User: Which surface does this 76-residue minibinder cover on its target, a HEAT repeat domain-containing protein from Bacteroides?

Target sequence: MENFNYNSVPFNYLHCLNPACSRSSNCLRHLAAQHVPAEVARIMAVNPANYPSEAERCIYFRSTEKQRYAWGISALFDNIPYKKAIYLKREIHDLYPRTTYYRILHQERGLSPAEQERISGLFTQIGIGEAPAFDRYTEEYEWDEQHTPKGCVAP

Starting binder: GDDDENKQPGESARERRQRINAKLYKMQSEIDKSGLPADKKAKLFAAIFRIVAARGRRLARYERKVNELIEAFKAQ

Backbone model:
Amino acid sequence: MENFNYNSVPFNYLHCLNPACSRSSNCLRHLAAQHVPAEVARIMAVNPANYPSEAERCIYFRSTEKQRYAWGISALFDNIPYKKAIYLKREIHDLYPRTTYYRILHQERGLSPAEQERISGLFTQIGIGEAPAFDRYTEEYEWDEQHTPKGCVAP
Amino acid sequence: GDDDENKQPGESARERRQRINAKLYKMQSEIDKSGLPADKKAKLFAAIFRIVAARGRRLARYERKVNELIEAFKAQ
């Protein structure tokens, strides 16, 4: 299927080279380490002296579970009665600043699963049984690592 | 826009970060292969880390700083 795109790995992402780790097949740091191109001369890595004795307690573990992102809303209203479409368009505009709305429309900003769910909820609220039709979907690794308190800047 | 000369048409923020990452990985490798003195290589790597550590959501500024460093390296 799609090959791993190493350019998706954030610069200075912490790799893990532990050959003995029992969770390696599900760890994003291990996956990144497996796909370092030969021309990449340097990587950041977990210090081997600090490898955990039990993989289940590893503070560096990051799941390879992908999230389904949606892109584009140009056809979102195509099969929706006109008055309901007007309502939905206004509600979605209210969720986002104007520039963000147009970036979503033009596939420059993706929609997270939570955002897709929120839009689906708007459809349900006004009696539309069909799921929202976004323009395309991608499966994305979750490279953002930090649990941050509310109000903190995400990477 | 007139303040974002590096943005590609239709490019998402994620795609832009990927393109910038590719530039950084390439520059890192080229610095290593260069015949520059070790102290100059160390300064270039330090500059890379500083720019990456200071990156925020303002990708236009971030890419501009990356491009400036690439040009400084090429001028070596």

Advisor: It covers a largely looped surface that includes target residues Tyr6 to Asn12, Glu39 to Arg42 and Glu108, along with the strand residues Trp71 and Glu140. The binder meets it with a loop and its first two helices. All structures and binding changes here are computed by a model, and none is measured.

User: Binder Leu24, in the first helix, rests against target Phe11. If p.Leu24Asn were adopted, would it be worth keeping?

Advisor: No, predicted binding declines. The model cannot place this candidate reliably, so its contacts are unknown. A small polar amide is probably a poor substitute for leucine beside an aromatic ring.

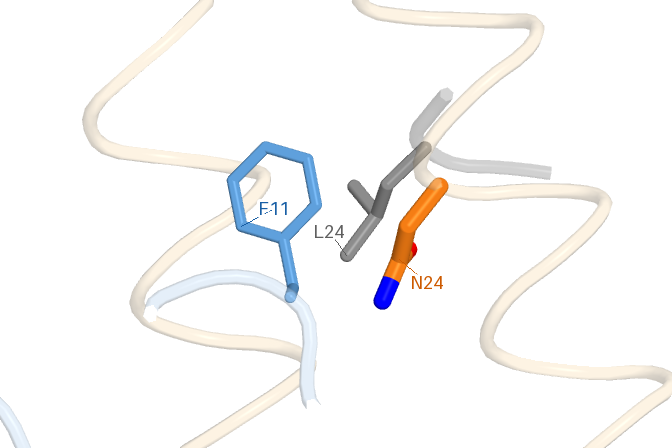
Binder mutation p.Leu24Asn beside target Phe11, with the old side chain in gray, the new one in orange and target residues in blue. Throughout, dashed lines are the polar contacts of just the one model drawn; the text follows the consensus of the predictions, so the two can differ.

User: Binder Ala13, at the start of that helix, forms a backbone-to-backbone hydrogen bond with target Glu108. Does p.Ala13Asp weaken or strengthen the association?

Advisor: It strengthens the predicted association greatly and enters the parent sequence, the best design so far. Asp13 keeps the backbone bond and adds a salt bridge to target Arg103, while binder Gln18 gains a hydrogen bond to target Asn5. The new charge pair is the likely reason.

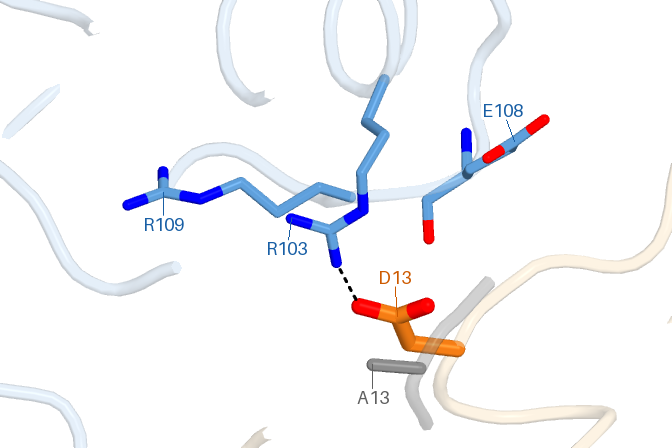
The p.Ala13Asp site with target Arg103, Glu108 and Arg109.

User: Binder Asn21, in the first helix, touches target Asn7 and hydrogen-bonds to the backbone of Asn7 and Val9. If the binder carried p.Asn21Val, would binding get stronger?

Advisor: No, it is predicted to weaken. Val21 still touches Asn7, but its side chain cannot form hydrogen bonds, and binder Tyr25 also loses its bond to target Val9. This stretch of target backbone seems to need a polar partner.

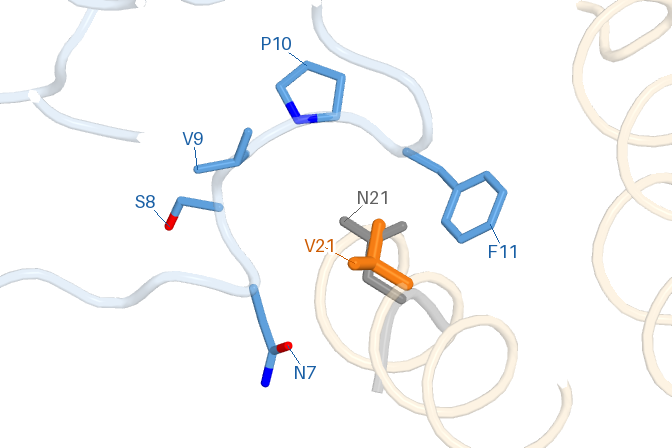
The p.Asn21Val site with target Asn7 through Phe11.

User: Can p.Leu24Arg, replacing the binder leucine against target Phe11, be regarded as beneficial?

Advisor: No, it is predicted to be severely detrimental, and no dependable binding arrangement emerges. Together with the asparagine result, this suggests that the position needs a nonpolar side chain.

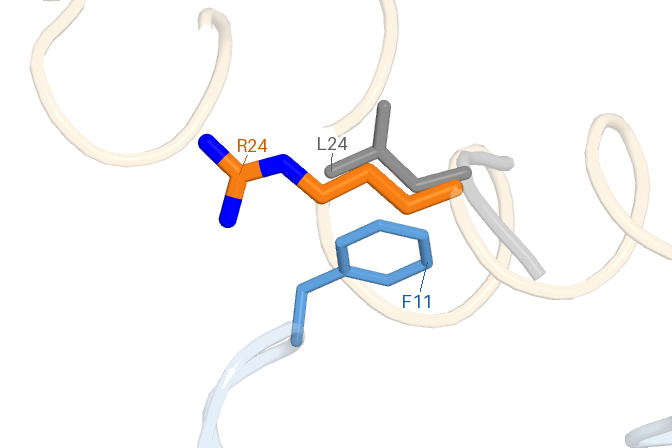
The p.Leu24Arg site with target Phe11.

User: Binder Tyr25, next along the helix, lies against target Tyr6, Phe11 and Val40 and hydrogen-bonds to the Val9 backbone. Could p.Tyr25Arg cost the binder some grip?

Advisor: No, the modelled grip tightens, and the parent sequence takes on Arg25. It gives up Val40, keeps both aromatic neighbours and bonds to the backbone of target Val9 and Pro10. Binder Phe49 also gains contact with target Phe11 and Met44, and binder Val52 with target Asn12. Arginine may suit the site because its stem can lie along rings while its tip reaches backbone carbonyls.

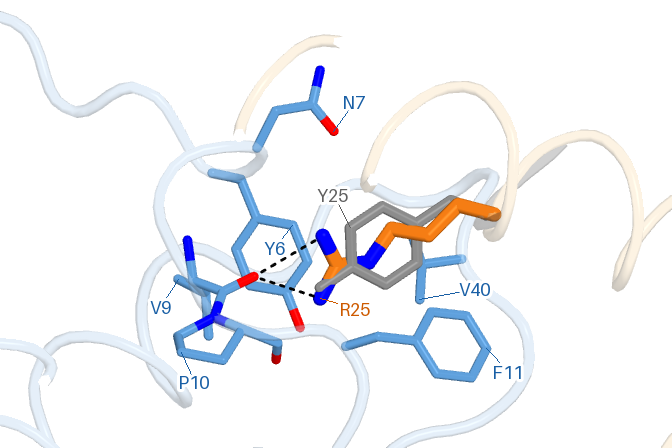
The p.Tyr25Arg site with target Tyr6, Val9, Pro10, Phe11 and Val40.

User: Binder Arg14, early in the first helix, sits against target Tyr69, Trp71 and Glu140 and hydrogen-bonds to Tyr69. What happens to binding with p.Arg14Tyr?

Advisor: It likely stays put, so the parent sequence keeps arginine. Tyr14 leaves Tyr69 and Trp71, still touches Glu140 and bonds to target Ser8, while binder Phe49 reaches target Asn12. The gains and losses may cancel.

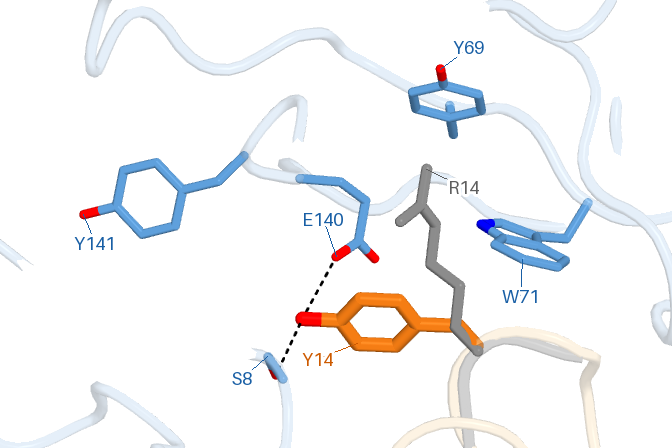
The p.Arg14Tyr site with target Ser8, Tyr69, Trp71 and Glu140.

User: If p.Arg14Met replaced that same arginine against target Tyr69, Trp71 and Glu140, would it be worth keeping?

Advisor: Yes, computed binding improves, and Met14 joins the parent sequence. It stays against the same target residues without the hydrogen bond, and binder Phe49 again reaches target Asn12. A flexible, nonpolar chain plausibly covers the aromatic patch without the cost of burying a charge, whereas tyrosine moves off it.

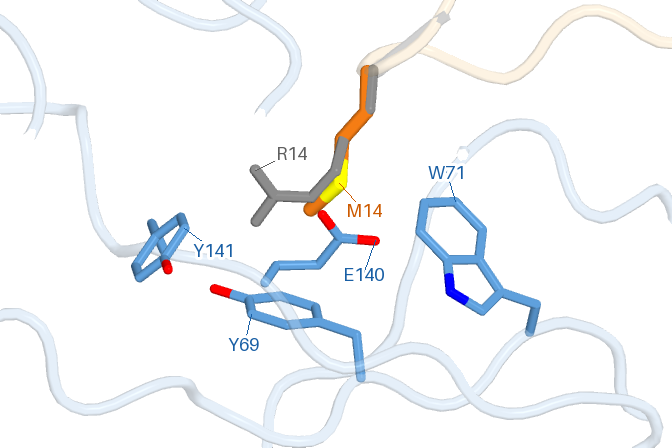
The p.Arg14Met site with target Tyr69, Trp71, Glu140 and Tyr141.

User: Binder Phe49, in the second helix, contacts target Phe11, Asn12 and Met44. Does p.Phe49Gln weaken or strengthen the association?

Advisor: It does neither in the model, so the parent sequence stands. Gln49 trades the ring's contacts for a hydrogen bond to Asn12, and binder Val52 parts from that residue. The exchange appears roughly even.

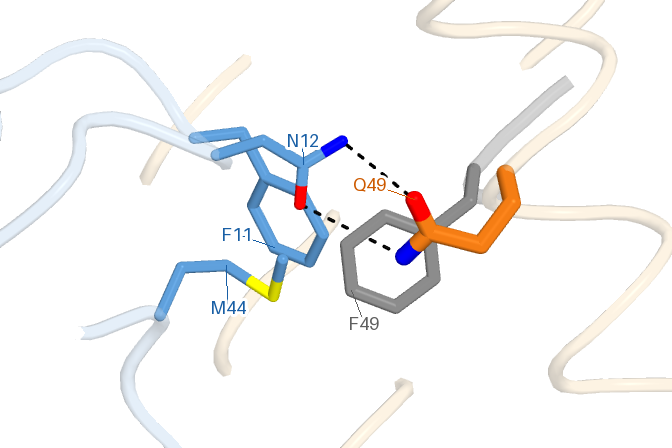
The p.Phe49Gln site with target Phe11, Asn12 and Met44.

User: Binder Phe45, in the same helix, leans on target Arg42. With p.Phe45Leu, would binding get stronger?

Advisor: No, predicted binding stays about the same, and the candidate is set aside. Leu45 only grazes Arg42, which suggests that the ring contributes little.

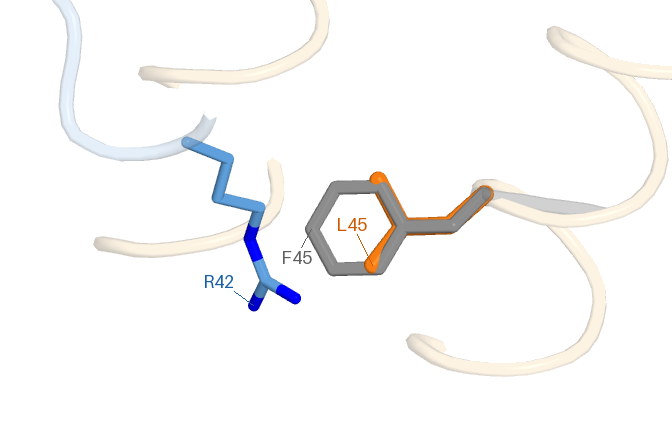
The p.Phe45Leu site with target Arg42.

User: One candidate combines p.Lys7Gly, p.Gln18Arg, p.Gln28Met and p.Arg57Leu. In the binder's loops, Lys7 forms a salt bridge with target Glu108, and Arg57 bonds to target Thr148 and touches Pro155. In its first helix, Gln18 bonds to target Asn5 and Ser8 and touches Asn7, while Gln28 meets target Phe11 and Arg42. Can the combination be regarded as beneficial?

Advisor: No, it is predicted to be highly detrimental. Gly7 and Leu57 have no lasting hold on the target. Arg18 swaps the Asn5 bond for a salt bridge to target Glu140, and Met28 keeps the same neighbours. Binder Arg25 loses its bond to target Pro10, and binder Phe49 leaves target Asn12 and Met44. The lost loop contacts may matter, but no single mutation can be blamed.

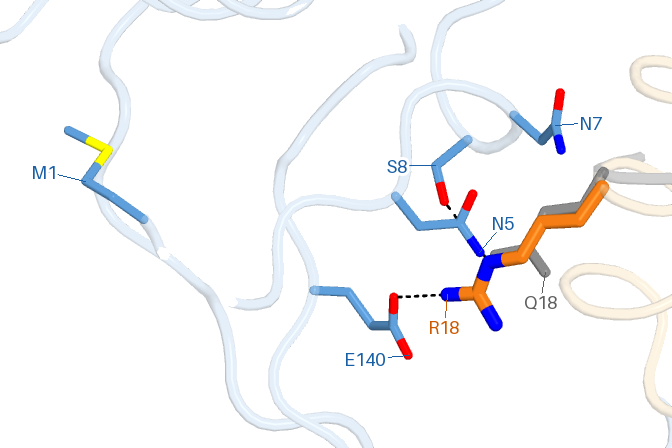
The p.Gln18Arg site with target Asn5, Asn7, Ser8 and Glu140.

User: Take p.Arg17Glu, p.Ala22Asp, p.Arg25Tyr and p.Ile48Leu together. Binder Arg17 and Ala22, in the first helix, brush target Asn7. Arg25 meets target Tyr6, Phe11 and the Val9 and Pro10 backbone, and Ile48, in the second helix, touches Phe11. Could these cost some grip?

Advisor: Yes, the predicted grip loosens sharply, and the model finds no trustworthy placement. Added negative charge or disturbed packing around Phe11 could contribute, but the causes cannot be separated.

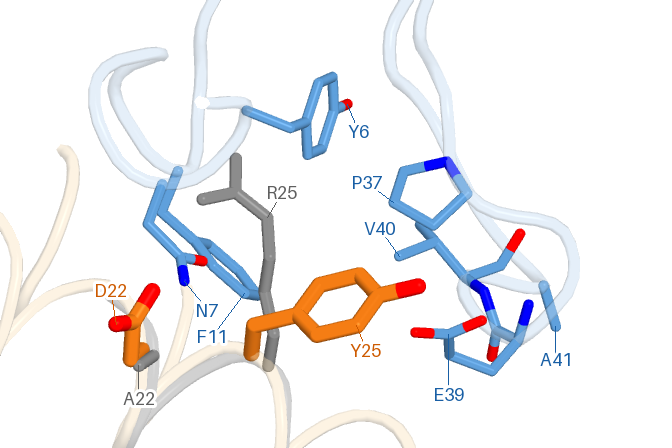
The p.Arg25Tyr and p.Ala22Asp sites near target Tyr6, Asn7, Phe11 and Val40, with the variant superimposed on the parent's pose.

User: Binder Ala53, in the second helix, only skims target Asn12. What happens with p.Ala53Ser?

Advisor: Binding likely goes down. Ser53 skims Asn12 too, so its own contact explains little. Binder Ser29 gains a bond to the target Glu39 backbone, while binder Phe49 leaves target Phe11 and Met44. Serine favors helices less than alanine does and may unsettle this one.

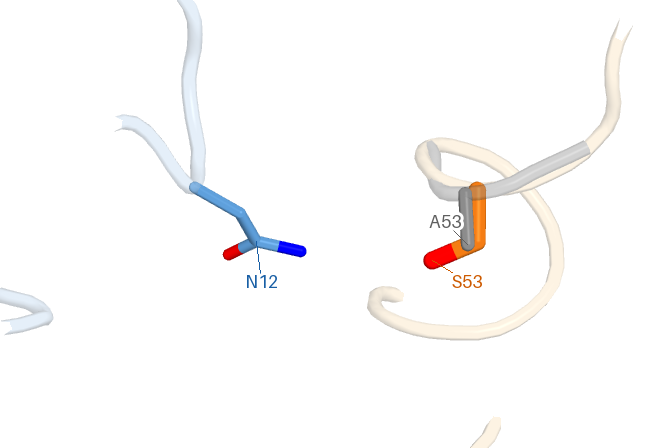
The p.Ala53Ser site with target Asn12.

User: Binder Arg25 lies along target Tyr6 and Phe11 and bonds to the Val9 and Pro10 backbone. If p.Arg25Tyr were adopted alone, would it be worth keeping?

Advisor: No, modelled binding declines. Tyr25 keeps all those contacts and adds target Val40, so contacts alone do not explain the result. It does agree with the earlier preference for arginine, which may owe something to charge or flexibility.

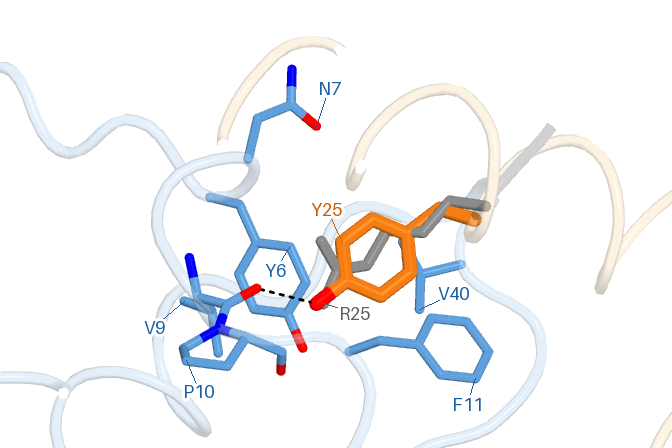
The p.Arg25Tyr site with target Tyr6, Val9, Pro10, Phe11 and Val40.

User: Does p.Phe49Leu, replacing the binder ring against target Phe11, Asn12 and Met44, weaken or strengthen the association?

Advisor: Neither, by prediction, and the parent sequence is unchanged. Leu49 touches only Phe11. Since glutamine is also tolerated, the aromatic ring seems dispensable.

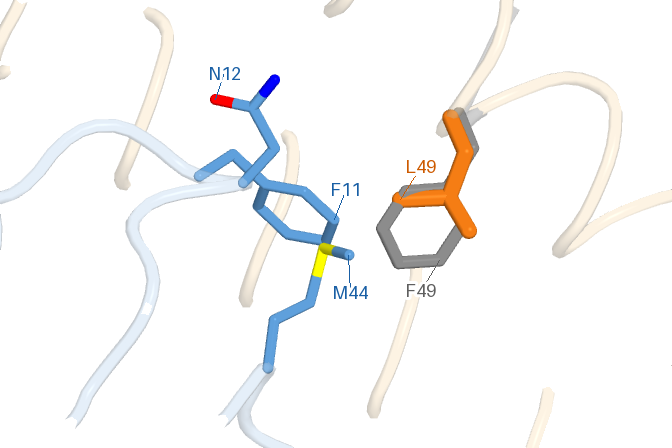
The p.Phe49Leu site with target Phe11, Asn12 and Met44.

User: Binder Asp13 pairs with target Arg103 and shares a backbone hydrogen bond with target Glu108. If the binder carried p.Asp13Val, would binding get stronger?

Advisor: No, it is expected to weaken. Val13 merely rests against Glu108, and the binder repositions. Binder Arg17 bonds to the Glu108 backbone but approaches the like-charged Arg103, and binder Gln18 rests on target Asn5. Binder Lys7 loses its salt bridge to Glu108, while Ser12 and Phe49 leave target Trp71 and Phe11, respectively. Aspartate probably anchors this end of the helix.

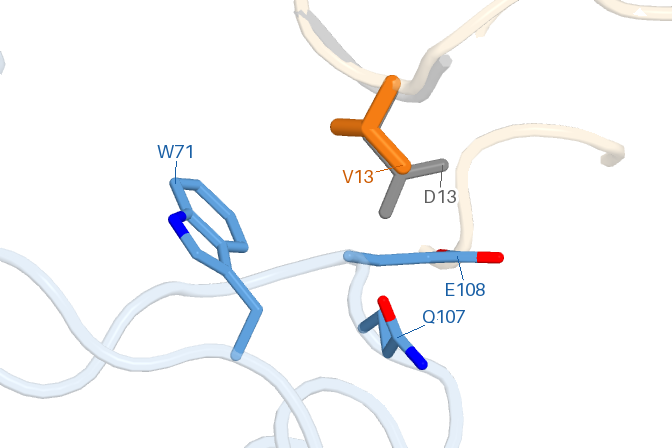
The p.Asp13Val site with target Trp71, Gln107 and Glu108, with the parent superimposed on the variant's pose.

User: Consider p.Gln18Arg, p.Met27Leu, p.Phe45Leu and p.Phe49Gln together. Binder Gln18 meets target Asn5, Asn7 and Ser8, and Met27, in the same helix, has no persistent target partner. Binder Phe45 touches target Arg42, and Phe49 touches target Phe11, Asn12 and Met44. Can this set be regarded as beneficial?

Advisor: Yes, it is predicted to be beneficial and becomes the parent sequence. Arg18 loses Asn5, keeps Asn7 and Ser8, and forms a salt bridge with target Glu140. Leu27 stays clear of the target, Leu45 grazes Arg42, and Gln49 bonds to Asn12, which binder Val52 leaves. The mutations at 45 and 49 are each neutral alone, making the salt bridge a plausible contributor. However, Arg18 is never tested alone and also appears in a much poorer candidate.

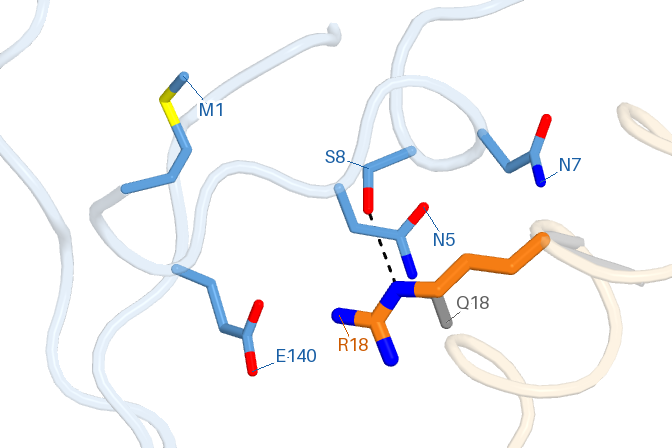
The p.Gln18Arg site with target Asn5, Asn7, Ser8 and Glu140.

User: Another candidate carries p.Ser12Trp, p.Arg18His, p.Gln28Ser and p.Leu45Val. Binder Ser12, in a loop, touches target Trp71, and Arg18 meets target Asn7, Ser8 and Glu140. Binder Gln28 contacts target Phe11 and Arg42, and Leu45 grazes Arg42. Could these cost some grip?

Advisor: Yes, the computed grip loosens greatly, and the binder sits differently. Trp12 lies against target Tyr69, Arg109, Ser112 and Glu115. His18 bonds to target Asn5 but lacks the Glu140 salt bridge, and Ser28 and Val45 both miss Arg42. Binder Asn21 and Val52 gain contact with target Pro10 and Asn12, respectively, but binder Lys7 and Asp13 lose their bonds to target Glu108. The bulky tryptophan may displace the binder, though its effect is not isolated.

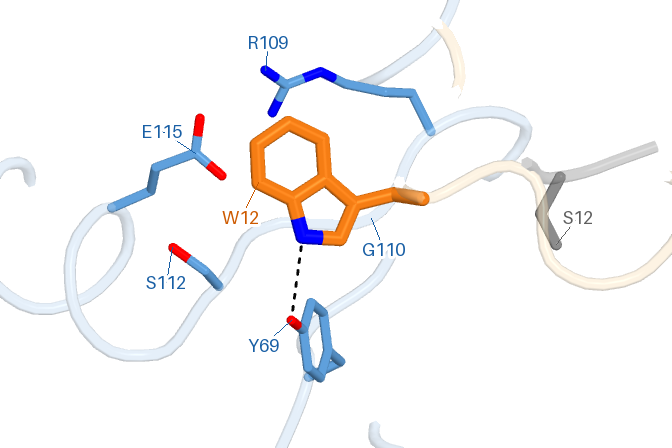
The p.Ser12Trp site with target Tyr69, Arg109, Ser112 and Glu115, with the parent superimposed on the variant's pose.

User: Which design is best overall?

Advisor: It is the one carrying p.Ala13Asp, p.Arg14Met, p.Gln18Arg, p.Tyr25Arg, p.Met27Leu, p.Phe45Leu and p.Phe49Gln. Its interface is modelled with confidence, and it is predicted to bind far better than the starting binder.

Final sequence: GDDDENKQPGESDMERRRRINAKLRKLQSEIDKSGLPADKKAKLLAAIQRIVAARGRRLARYERKVNELIEAFKAQ

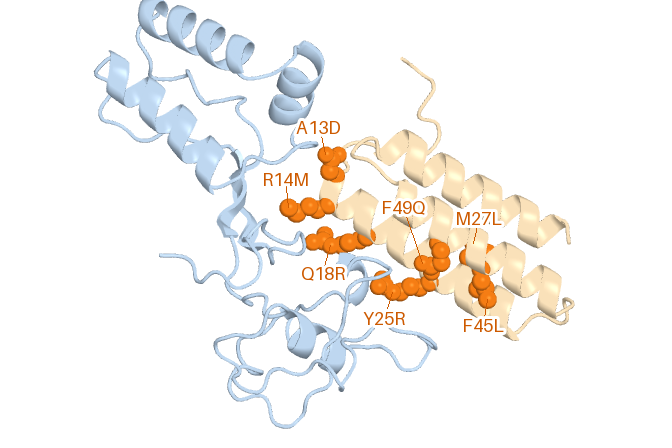
The whole final complex, with the target in pale blue, the binder in pale orange and side chains that differ from the start as orange spheres.

User: What does this target want from a binder?

Advisor: The predictions favor nonpolar cover for target Phe11, supplied by binder Leu24 alongside Ile48 and Val52. They favor hydrogen-bond donors facing the nearby target backbone, with asparagine at binder position 21 and arginine over tyrosine at 25. Position 13 does best with aspartate facing target Arg103, and position 14 with methionine against target Tyr69 and Trp71.

Binder Lys7, Arg18 and Asp32 form salt bridges with target Glu108, Glu140 and Arg42, respectively, though their individual worth is untested. Positions 45 and 49 tolerate the smaller side chains tried alone there. The predictions argue against polar or charged residues at 24, valine at 13 or 21 and serine at 53, and they suggest caution with combinations that break the binder's hold on target Glu108.